# Designing a minibinder against a bacterial pilus formation protein

The surface covered by this binder has three main parts: a hydrophobic helix near the target's N terminus, the exposed edge of a strand, and a loop with both charged and nonpolar side chains. The target is a bacterial protein annotated as a pilus formation protein N-terminal domain-containing protein, and the binder is a 93-residue miniprotein.

Target sequence: MNFLLMLGLILSPVGLSKSAKTYLMDEKTMALVRVGTGHSTVLSFPSKPQKVVLGNKGLFGVEYIENDLAITSLKGSSRSNLFVYLEKERFGFDLVGEAGSGDEIIFVKRKVGPHEAKH

Starting binder sequence: SKKKYRIKKLSIRALKQLGANEDDEDDKEEYKEVMKKIKKYNKELKEYEKKEENTEKDLKKVFKKVENILEDLSENSDYGFQVDLEIEEIPPN

The predicted pose of the binder on its target:
Amino acid sequence: MNFLLMLGLILSPVGLSKSAKTYLMDEKTMALVRVGTGHSTVLSFPSKPQKVVLGNKGLFGVEYIENDLAITSLKGSSRSNLFVYLEKERFGFDLVGEAGSGDEIIFVKRKVGPHEAKH
Amino acid sequence: SKKKYRIKKLSIRALKQLGANEDDEDDKEEYKEVMKKIKKYNKELKEYEKKEENTEKDLKKVFKKVENILEDLSENSDYGFQVDLEIEEIPPN
Repeated sequence: MNFLLMLGLILSPVGLSKSAKTYLMDEKTMALVRVGTGHSTVLSFPSKPQKVVLGNKGLFGVEYIENDLAITSLKGSSRSNLFVYLEKERFGFDLVGEAGSGDEIIFVKRKVGPHEAKH
Repeated sequence: SKKKYRIKKLSIRALKQLGANEDDEDDKEEYKEVMKKIKKYNKELKEYEKKEENTEKDLKKVFKKVENILEDLSENSDYGFQVDLEIEEIPPN
């Protein structure tokens, strides 16, 4: 797992304070993503997302950018699920649209299960 | 010349798991053990929030500690995990 890649993004010279989340997930995990109305939240994946399934397309917008998805909230106080399909894996999220800024960037990493962690 | 940083927040929590049965005694026990480990690790990580300054080299060591914690948690449970991190650059004097 390369947690250090997140450090380069956080330490950019733009601001005095930076925050980020890292989600370690497998196909059984559902993770909360808070998206601020009028803001975007970036989900950064280990490889290029190929397809999304969004439970309510009228409430959230999604843009594909290399390994990232940029998610925008179109209405306040909204909820939807989101499933993101990479080549061989799927990640699940609960999207919540809210007032305020929401999450900025979330790095998504694949969790290796107990048997897979061994060599 | 050297940039300095403060860690304002560093913590770990468990993520929601599909298919977990709250009435299953094994699932309840797994949850309790995971939360016990997370509580212990969060106490350790809290000490990093008290350090007034960190160089980039210091931050790399902290992140390696977090990687080791996540590896331990992953080897011993089926839960997903979230790391919350907030870092502030300290203005030069």

All structures and changes in binding described here are computed, and none has been checked by experiment.

In the starting complex, the binder's second helix lies against target F3, L4 and L7, and its second strand pairs with the target backbone from L16 to L24. A binder loop at positions 15 to 18 forms backbone hydrogen bonds with target K28 and M30, while binder S74 and S77 reach target K111. Each design below carries two mutations in the binder and is compared with the current lead, which at first is the starting sequence.

1. The first design changes Q to R at position 17 and E to Q at position 88. Binder Q17 rests against target K28, and binder E88, on the second strand, touches target S17. Predicted binding is stronger, and this design becomes the current lead. R17 forms a salt bridge with target D26 while staying against the similarly charged K28. Q88 keeps the contact with S17, and binder E89 now meets target V14. The salt bridge plausibly outweighs the nearby repulsion, although the two mutations cannot be credited separately.

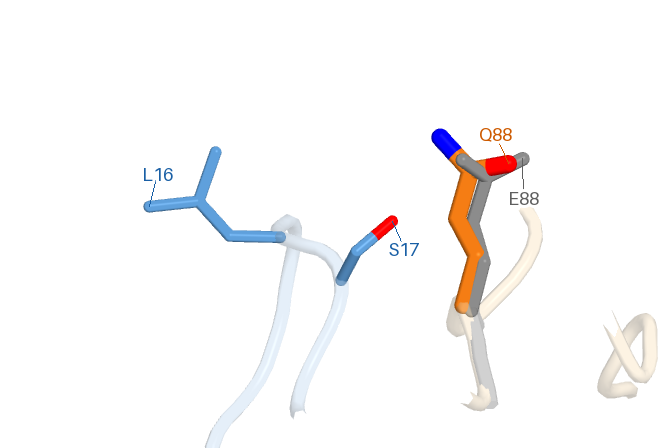
E to Q at position 88 beside target L16 and S17, with the old side chain in gray, the new one in orange and target residues in blue. Throughout, dashed lines are the polar contacts of just the one model drawn; some don't hold up in repeat predictions, and the text doesn't count them.

2. Next come F to R at position 63 and D to E at position 84. In the binder's helix, F63 covers target F3 and L7, while D84 on the strand only grazes target A20 and K21. The predicted effect is neutral, so the current lead stays. R63 keeps L7 but loses F3, and binder E84 and Q82 both gain contact with target K21. Either the aromatic ring is dispensable or the new strand contacts offset its loss.

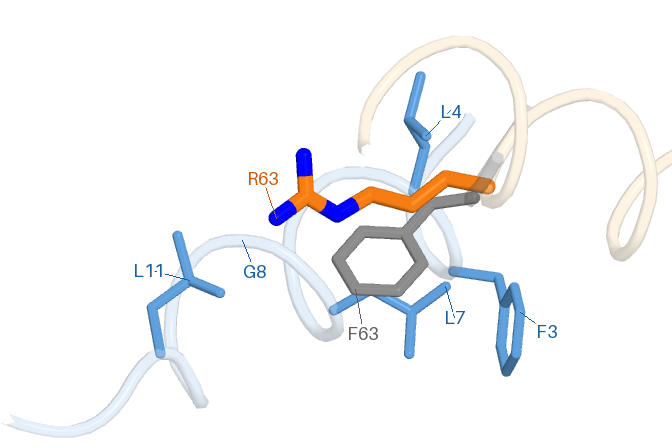
F to R at position 63, shown with target F3, L4, L7 and L11.

3. This design combines S to W at position 74 with F to I at position 81. Binder S74 lies against target K111, and binder F81 shares a backbone hydrogen bond with target L24. The pair is expected to hurt. W74 reaches target M1, K111 and V112 and adds hydrogen bonds, I81 keeps the backbone pairing, and binder Q88 loses target S17. The added contacts do not explain the decline, and either mutation could be responsible.

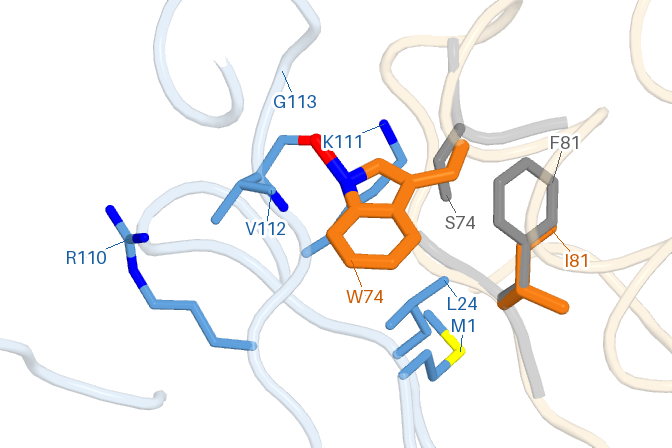
S to W at position 74 and F to I at position 81, near target M1, L24, K111 and V112.

4. Here the mutations are L to Y at position 15 and Y to L at position 79. Binder L15 sits among target Y23, T29 and A31, whereas binder Y79 has only slight contact with target K111. The design ranks far lower, and the complex cannot be modelled with confidence. A tyrosine may be too bulky for the space that leucine fills, or the binder may need its ring at position 79.

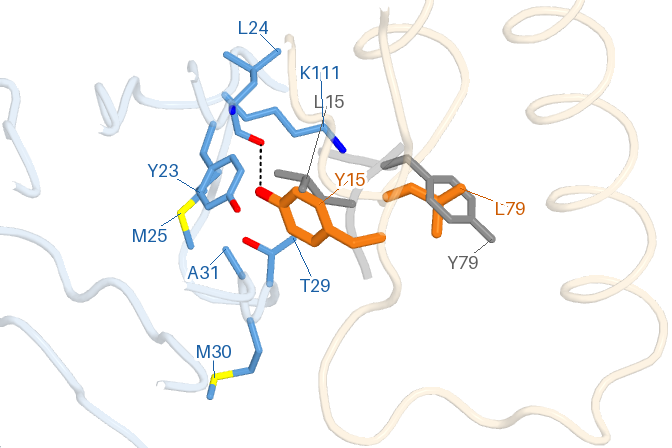
L to Y at position 15 and Y to L at position 79, with target Y23, T29, A31 and K111.

5. V to L at position 66 is paired with D to A at position 84. From the binder's helix, V66 presses against target F3, and binder D84 skims target A20 and K21. The result is computed to be strongly unfavorable, with no reliable binding arrangement. Leucine might crowd F3, or alanine might remove a useful negative charge near K21, which the glutamate of design 2 preserved.

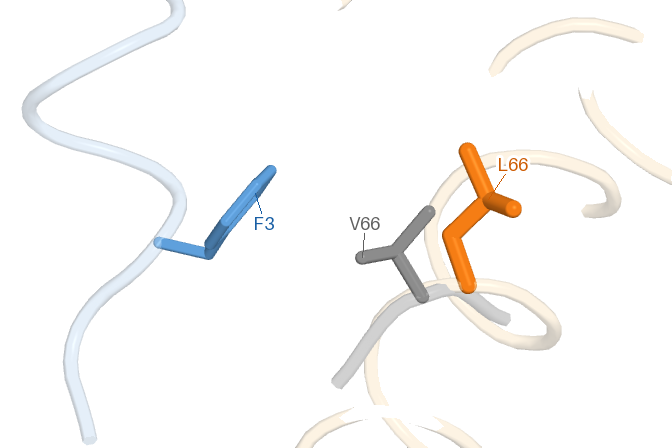
V to L at position 66 beside target F3, with the variant laid onto the earlier design's pose.

6. The mutations are now E to M at position 75 and Y to W at position 79. Both binder residues are peripheral, with E75 brushing target P114 and Y79 brushing target K111. Predicted binding is essentially unchanged, and neither mutation is kept. The new side chains also make only marginal contact, while binder Y5 loses target L11 and binder F63 loses target L7. Position 79 appears able to accept a larger aromatic ring.

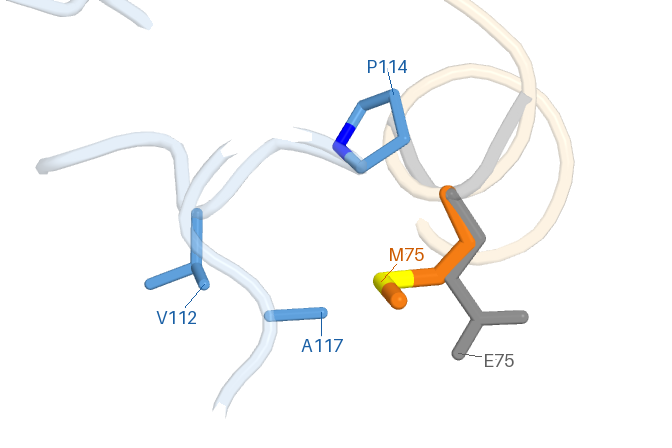
E to M at position 75, shown with target V112, P114 and A117.

7. This design makes L to F at position 15 and Q to L at position 82. Binder L15 contacts target Y23, T29 and A31, and binder Q82 also leans on Y23. The predicted effect is strongly negative, and the binder's placement becomes uncertain. Both designs with a ring at position 15 have this result, which suggests a tight site, though each includes a second mutation.

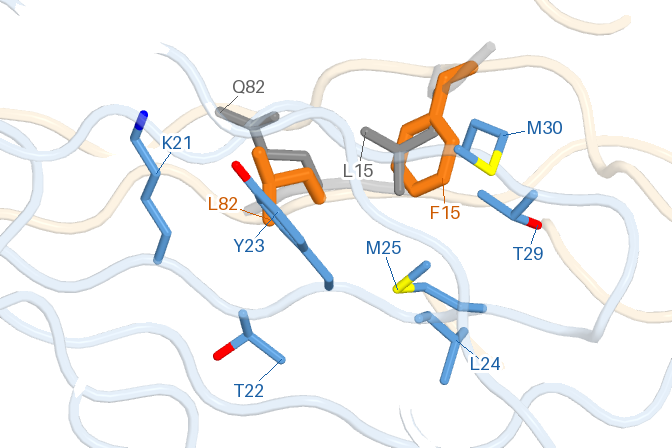
L to F at position 15 and Q to L at position 82 near target Y23 and T29, with the variant laid onto the earlier design's pose.

8. L to A at position 18 comes with E to R at position 86. Binder L18 lies across target K28 and M30 and bonds to the K28 backbone, while binder E86 touches target S17 and hydrogen-bonds to it. Predicted binding is weaker. A18 retains only the backbone bond, and R86 gives up S17 for a contact with target S19. Binder E89 trades its contact with target V14 for a backbone bond to target L16, and binder L59 gains target L11. The lost nonpolar cover at position 18 and the lost hydrogen bond at position 86 are both plausible costs.

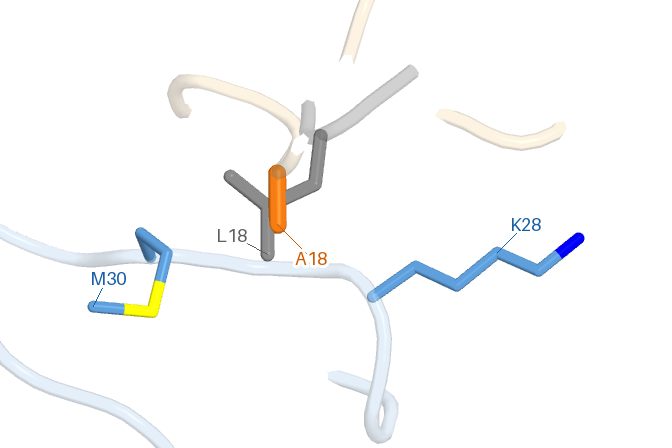
L to A at position 18, shown with target K28 and M30.

9. The next pair is D to L at position 78 and Q to L at position 82. Binder D78 hydrogen-bonds to target H115, and binder Q82 rests on target Y23. This design ranks lower. L78 touches target P114 but cannot make the hydrogen bond, a possible reason for the decline, while L82 stays on Y23. Because a complex still forms in the model with L82, the phenylalanine at position 15 becomes the likelier problem in design 7.

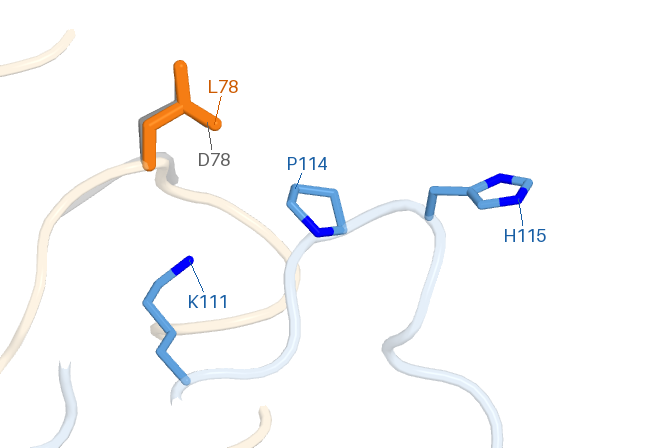
D to L at position 78, near target K111, P114 and H115.

10. Two rings are exchanged, with Y to F at position 79 and F to Y at position 81. Binder Y79 grazes target K111, and binder F81 pairs with the backbone of target L24. The exchange is computed to be unfavorable. F79 remains marginal, and Y81 keeps the backbone bond while adding contact with L24. One hydroxyl group is removed and another introduced, but the contacts do not reveal why this should cost anything.

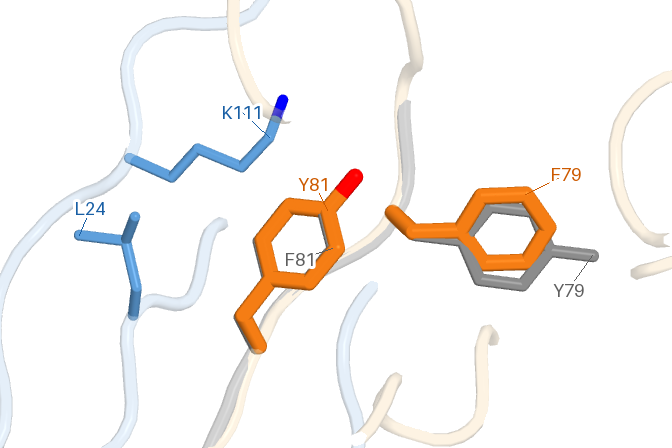
F to Y at position 81 and Y to F at position 79, with target L24 and K111.

11. This design uses N to S at position 76 and Y to D at position 79. Binder N76 and Y79 lightly touch target P114 and K111, respectively. Predicted binding is much weaker, and no dependable model of the complex emerges. At position 79, the designs with W or F retain a modelled complex and those with L or D do not. The ring may support the binder's own loop, although the accompanying mutations leave this unproven.

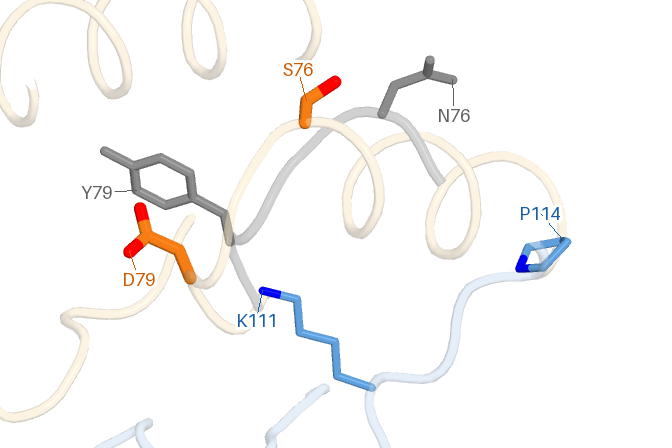
Y to D at position 79 and N to S at position 76, near target K111 and P114.

12. Y to W at position 5 is combined with F to M at position 63. Binder Y5, on the first strand, meets target L11, and binder F63 meets target F3 and L7. The design ranks about level with the current lead, which is retained. W5 and M63 preserve these contacts. Together with design 2, this suggests that a long, flexible side chain can stand in for the ring at position 63.

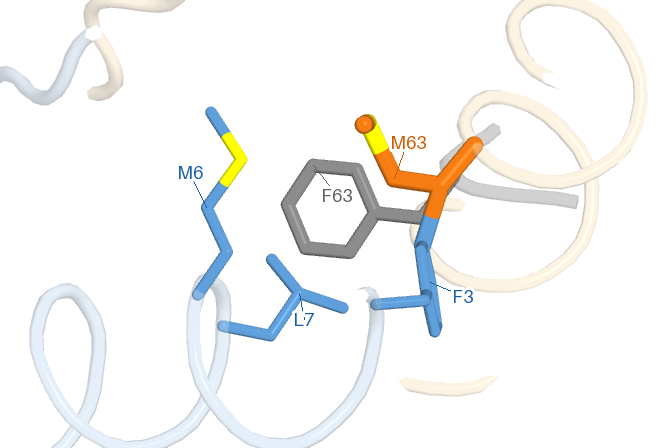
F to M at position 63, shown with target F3, M6 and L7.

13. Both mutations fall in the binder's loop: K to W at position 16 and L to Q at position 18. Binder K16 and L18 both lie against target M30, with L18 also covering target K28. The predicted effect is negative. The backbone hydrogen bonds survive and Q18 still touches K28, but neither new side chain covers M30. As in design 8, reduced burial of this nonpolar methionine may contribute.

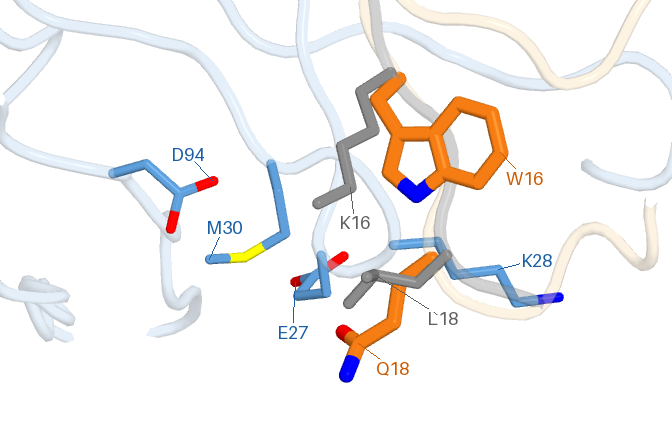
K to W at position 16 and L to Q at position 18, with target E27, K28, M30 and D94.

14. Here N to F at position 76 accompanies V to I at position 83. Binder N76 skims target P114, while binder V83 contacts target F3 and pairs with the backbone of target T22. The combination is expected to hurt greatly. I83 keeps the backbone bond but lies against T22 instead of F3. Binder F76 and Y79 gain backbone hydrogen bonds to target K111, binder S74 loses its contact there, and binder D78 forms a salt bridge with target K28. Disturbed packing around F3 or a rearranged helix end could outweigh these new bonds.

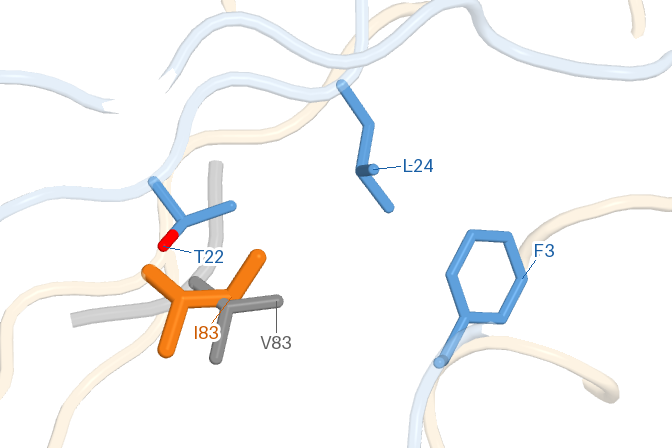
V to I at position 83, shown with target F3, T22 and L24.

15. The mutations are K to R at position 16 and I to L at position 87. Binder K16 rests on target M30 and bonds to its backbone, and binder I87 pairs with the backbone of target K18. No clear change in binding is predicted, so the current lead stands. R16 adds a salt bridge with target D94, which lysine makes in the starting complex but not in the current lead. L87 gains target I10, while binder F63 loses target F3, so gains and losses may cancel.

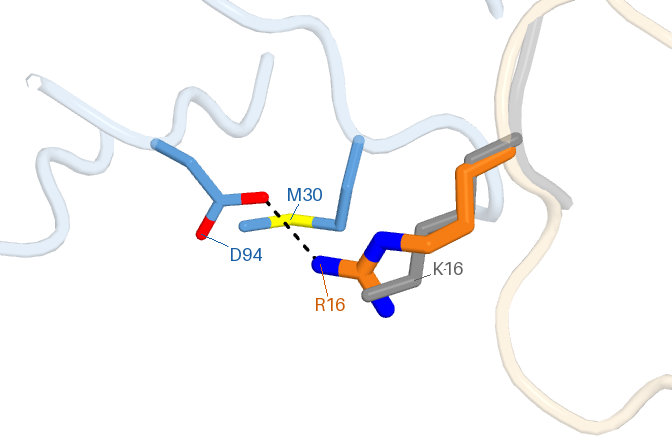
K to R at position 16, beside target M30 and D94.

16. This design makes L to I at position 18 and I to V at position 87. Binder L18 covers target K28 and M30, and binder I87 bonds to the backbone of target K18. The pair is computed to be neutral and is not carried forward. I18 keeps all of leucine's contacts, and V87 adds target I10 and L11. Unlike alanine or glutamine, isoleucine seems to offer enough nonpolar surface to cover M30.

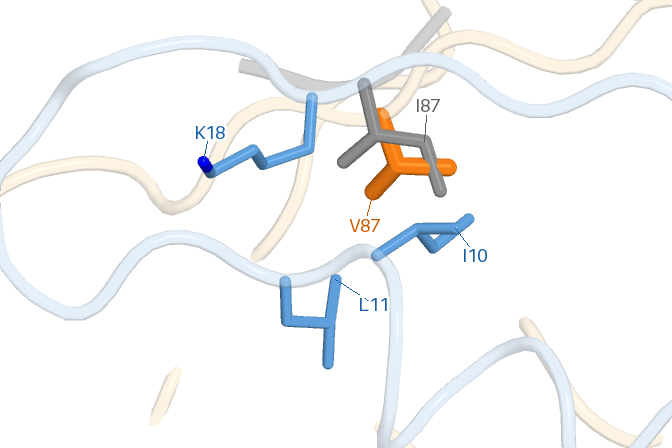
I to V at position 87, shown with target I10, L11 and K18.

17. K to R at position 16 is now joined by F to L at position 81. Binder K16 lies on target M30, and binder F81 pairs with the backbone of target L24. The combination is expected to help, and it becomes the current lead. R16 again bridges to target D94 while covering M30, L81 keeps the backbone bond, and binder Q88 loses target S17. Since R16 brings no net gain in design 15, L81 may contribute, but neither mutation is tested alone. The contacts do not explain why this design fares better than those with I or Y at position 81.

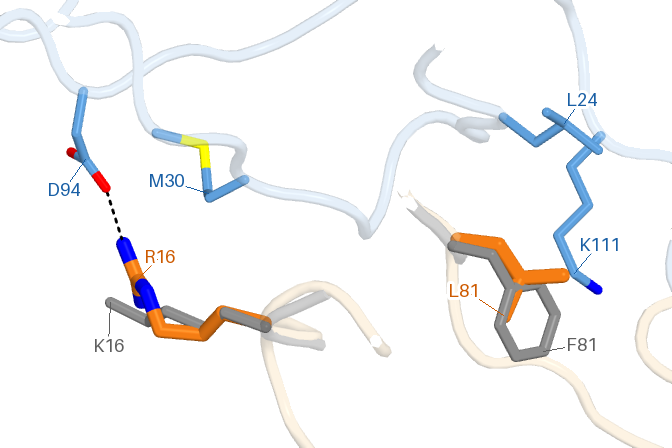
K to R at position 16 and F to L at position 81, with target L24, M30, D94 and K111.

18. L to I at position 18 is paired with I to L at position 87. In the current lead, binder L18 still covers target K28 and M30, and binder I87 bonds to the backbone of target K18. Predicted binding is about the same, and the lead is unchanged. Both new residues keep these interactions, although binder E86 loses side-chain packing with target S17, and binder E89 and P91 lose target V14. Both positions appear tolerant of these modest changes in shape.

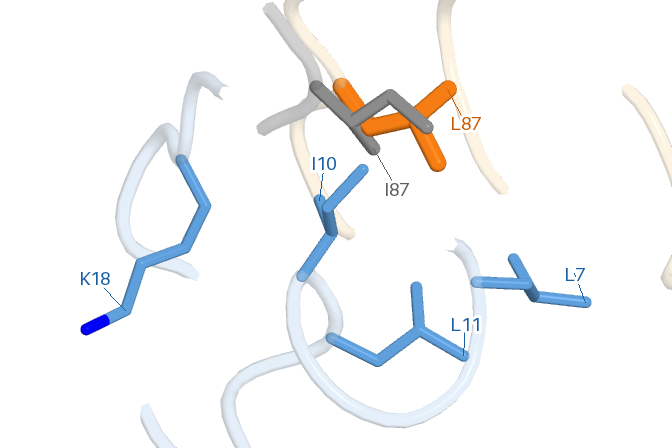
I to L at position 87, near target L7, I10, L11 and K18.

The best design overall is design 17, which ranks higher than the start and has a confidently modelled interface. It carries K to R at position 16, Q to R at position 17, F to L at position 81 and E to Q at position 88.

Final binder sequence: SKKKYRIKKLSIRALRRLGANEDDEDDKEEYKEVMKKIKKYNKELKEYEKKEENTEKDLKKVFKKVENILEDLSENSDYGLQVDLEIQEIPPN

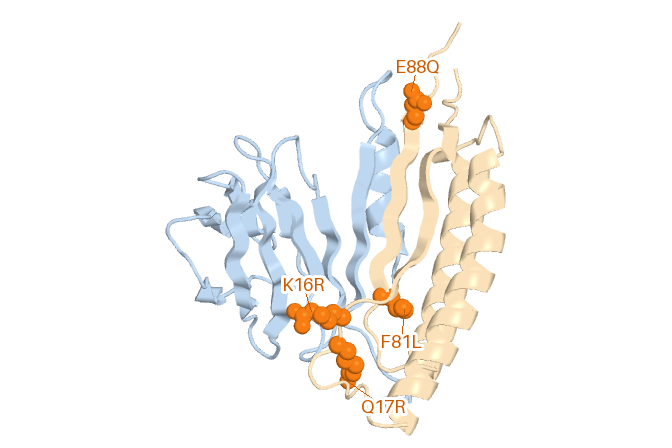
The whole final complex, with the target in pale blue, the binder in pale orange and the side chains that differ from the start as orange spheres.

Against this target, the predictions favor a binder loop with leucine at position 15, arginines at 16 and 17 reaching target D94 and D26, and leucine or isoleucine at 18 covering target M30. They favor a strand that keeps its backbone pairing through binder positions 81, 83, 85 and 87, with leucine at 81 and any of isoleucine, leucine or valine at 87. Around target F3, the preferred design retains binder V66, E67, L70 and V83, while position 63 accepts several long side chains. It also keeps an aromatic ring at 79, an acidic residue at 84, and polar residues at 78 and 86.

The predictions disfavor designs that put a ring at binder position 15, a small or polar residue at 18, a nonaromatic residue at 79, larger side chains at 66 or 83, or bulky aromatics at 74 or 76. Because every mutation is made as part of a pair, each of these preferences remains an inference.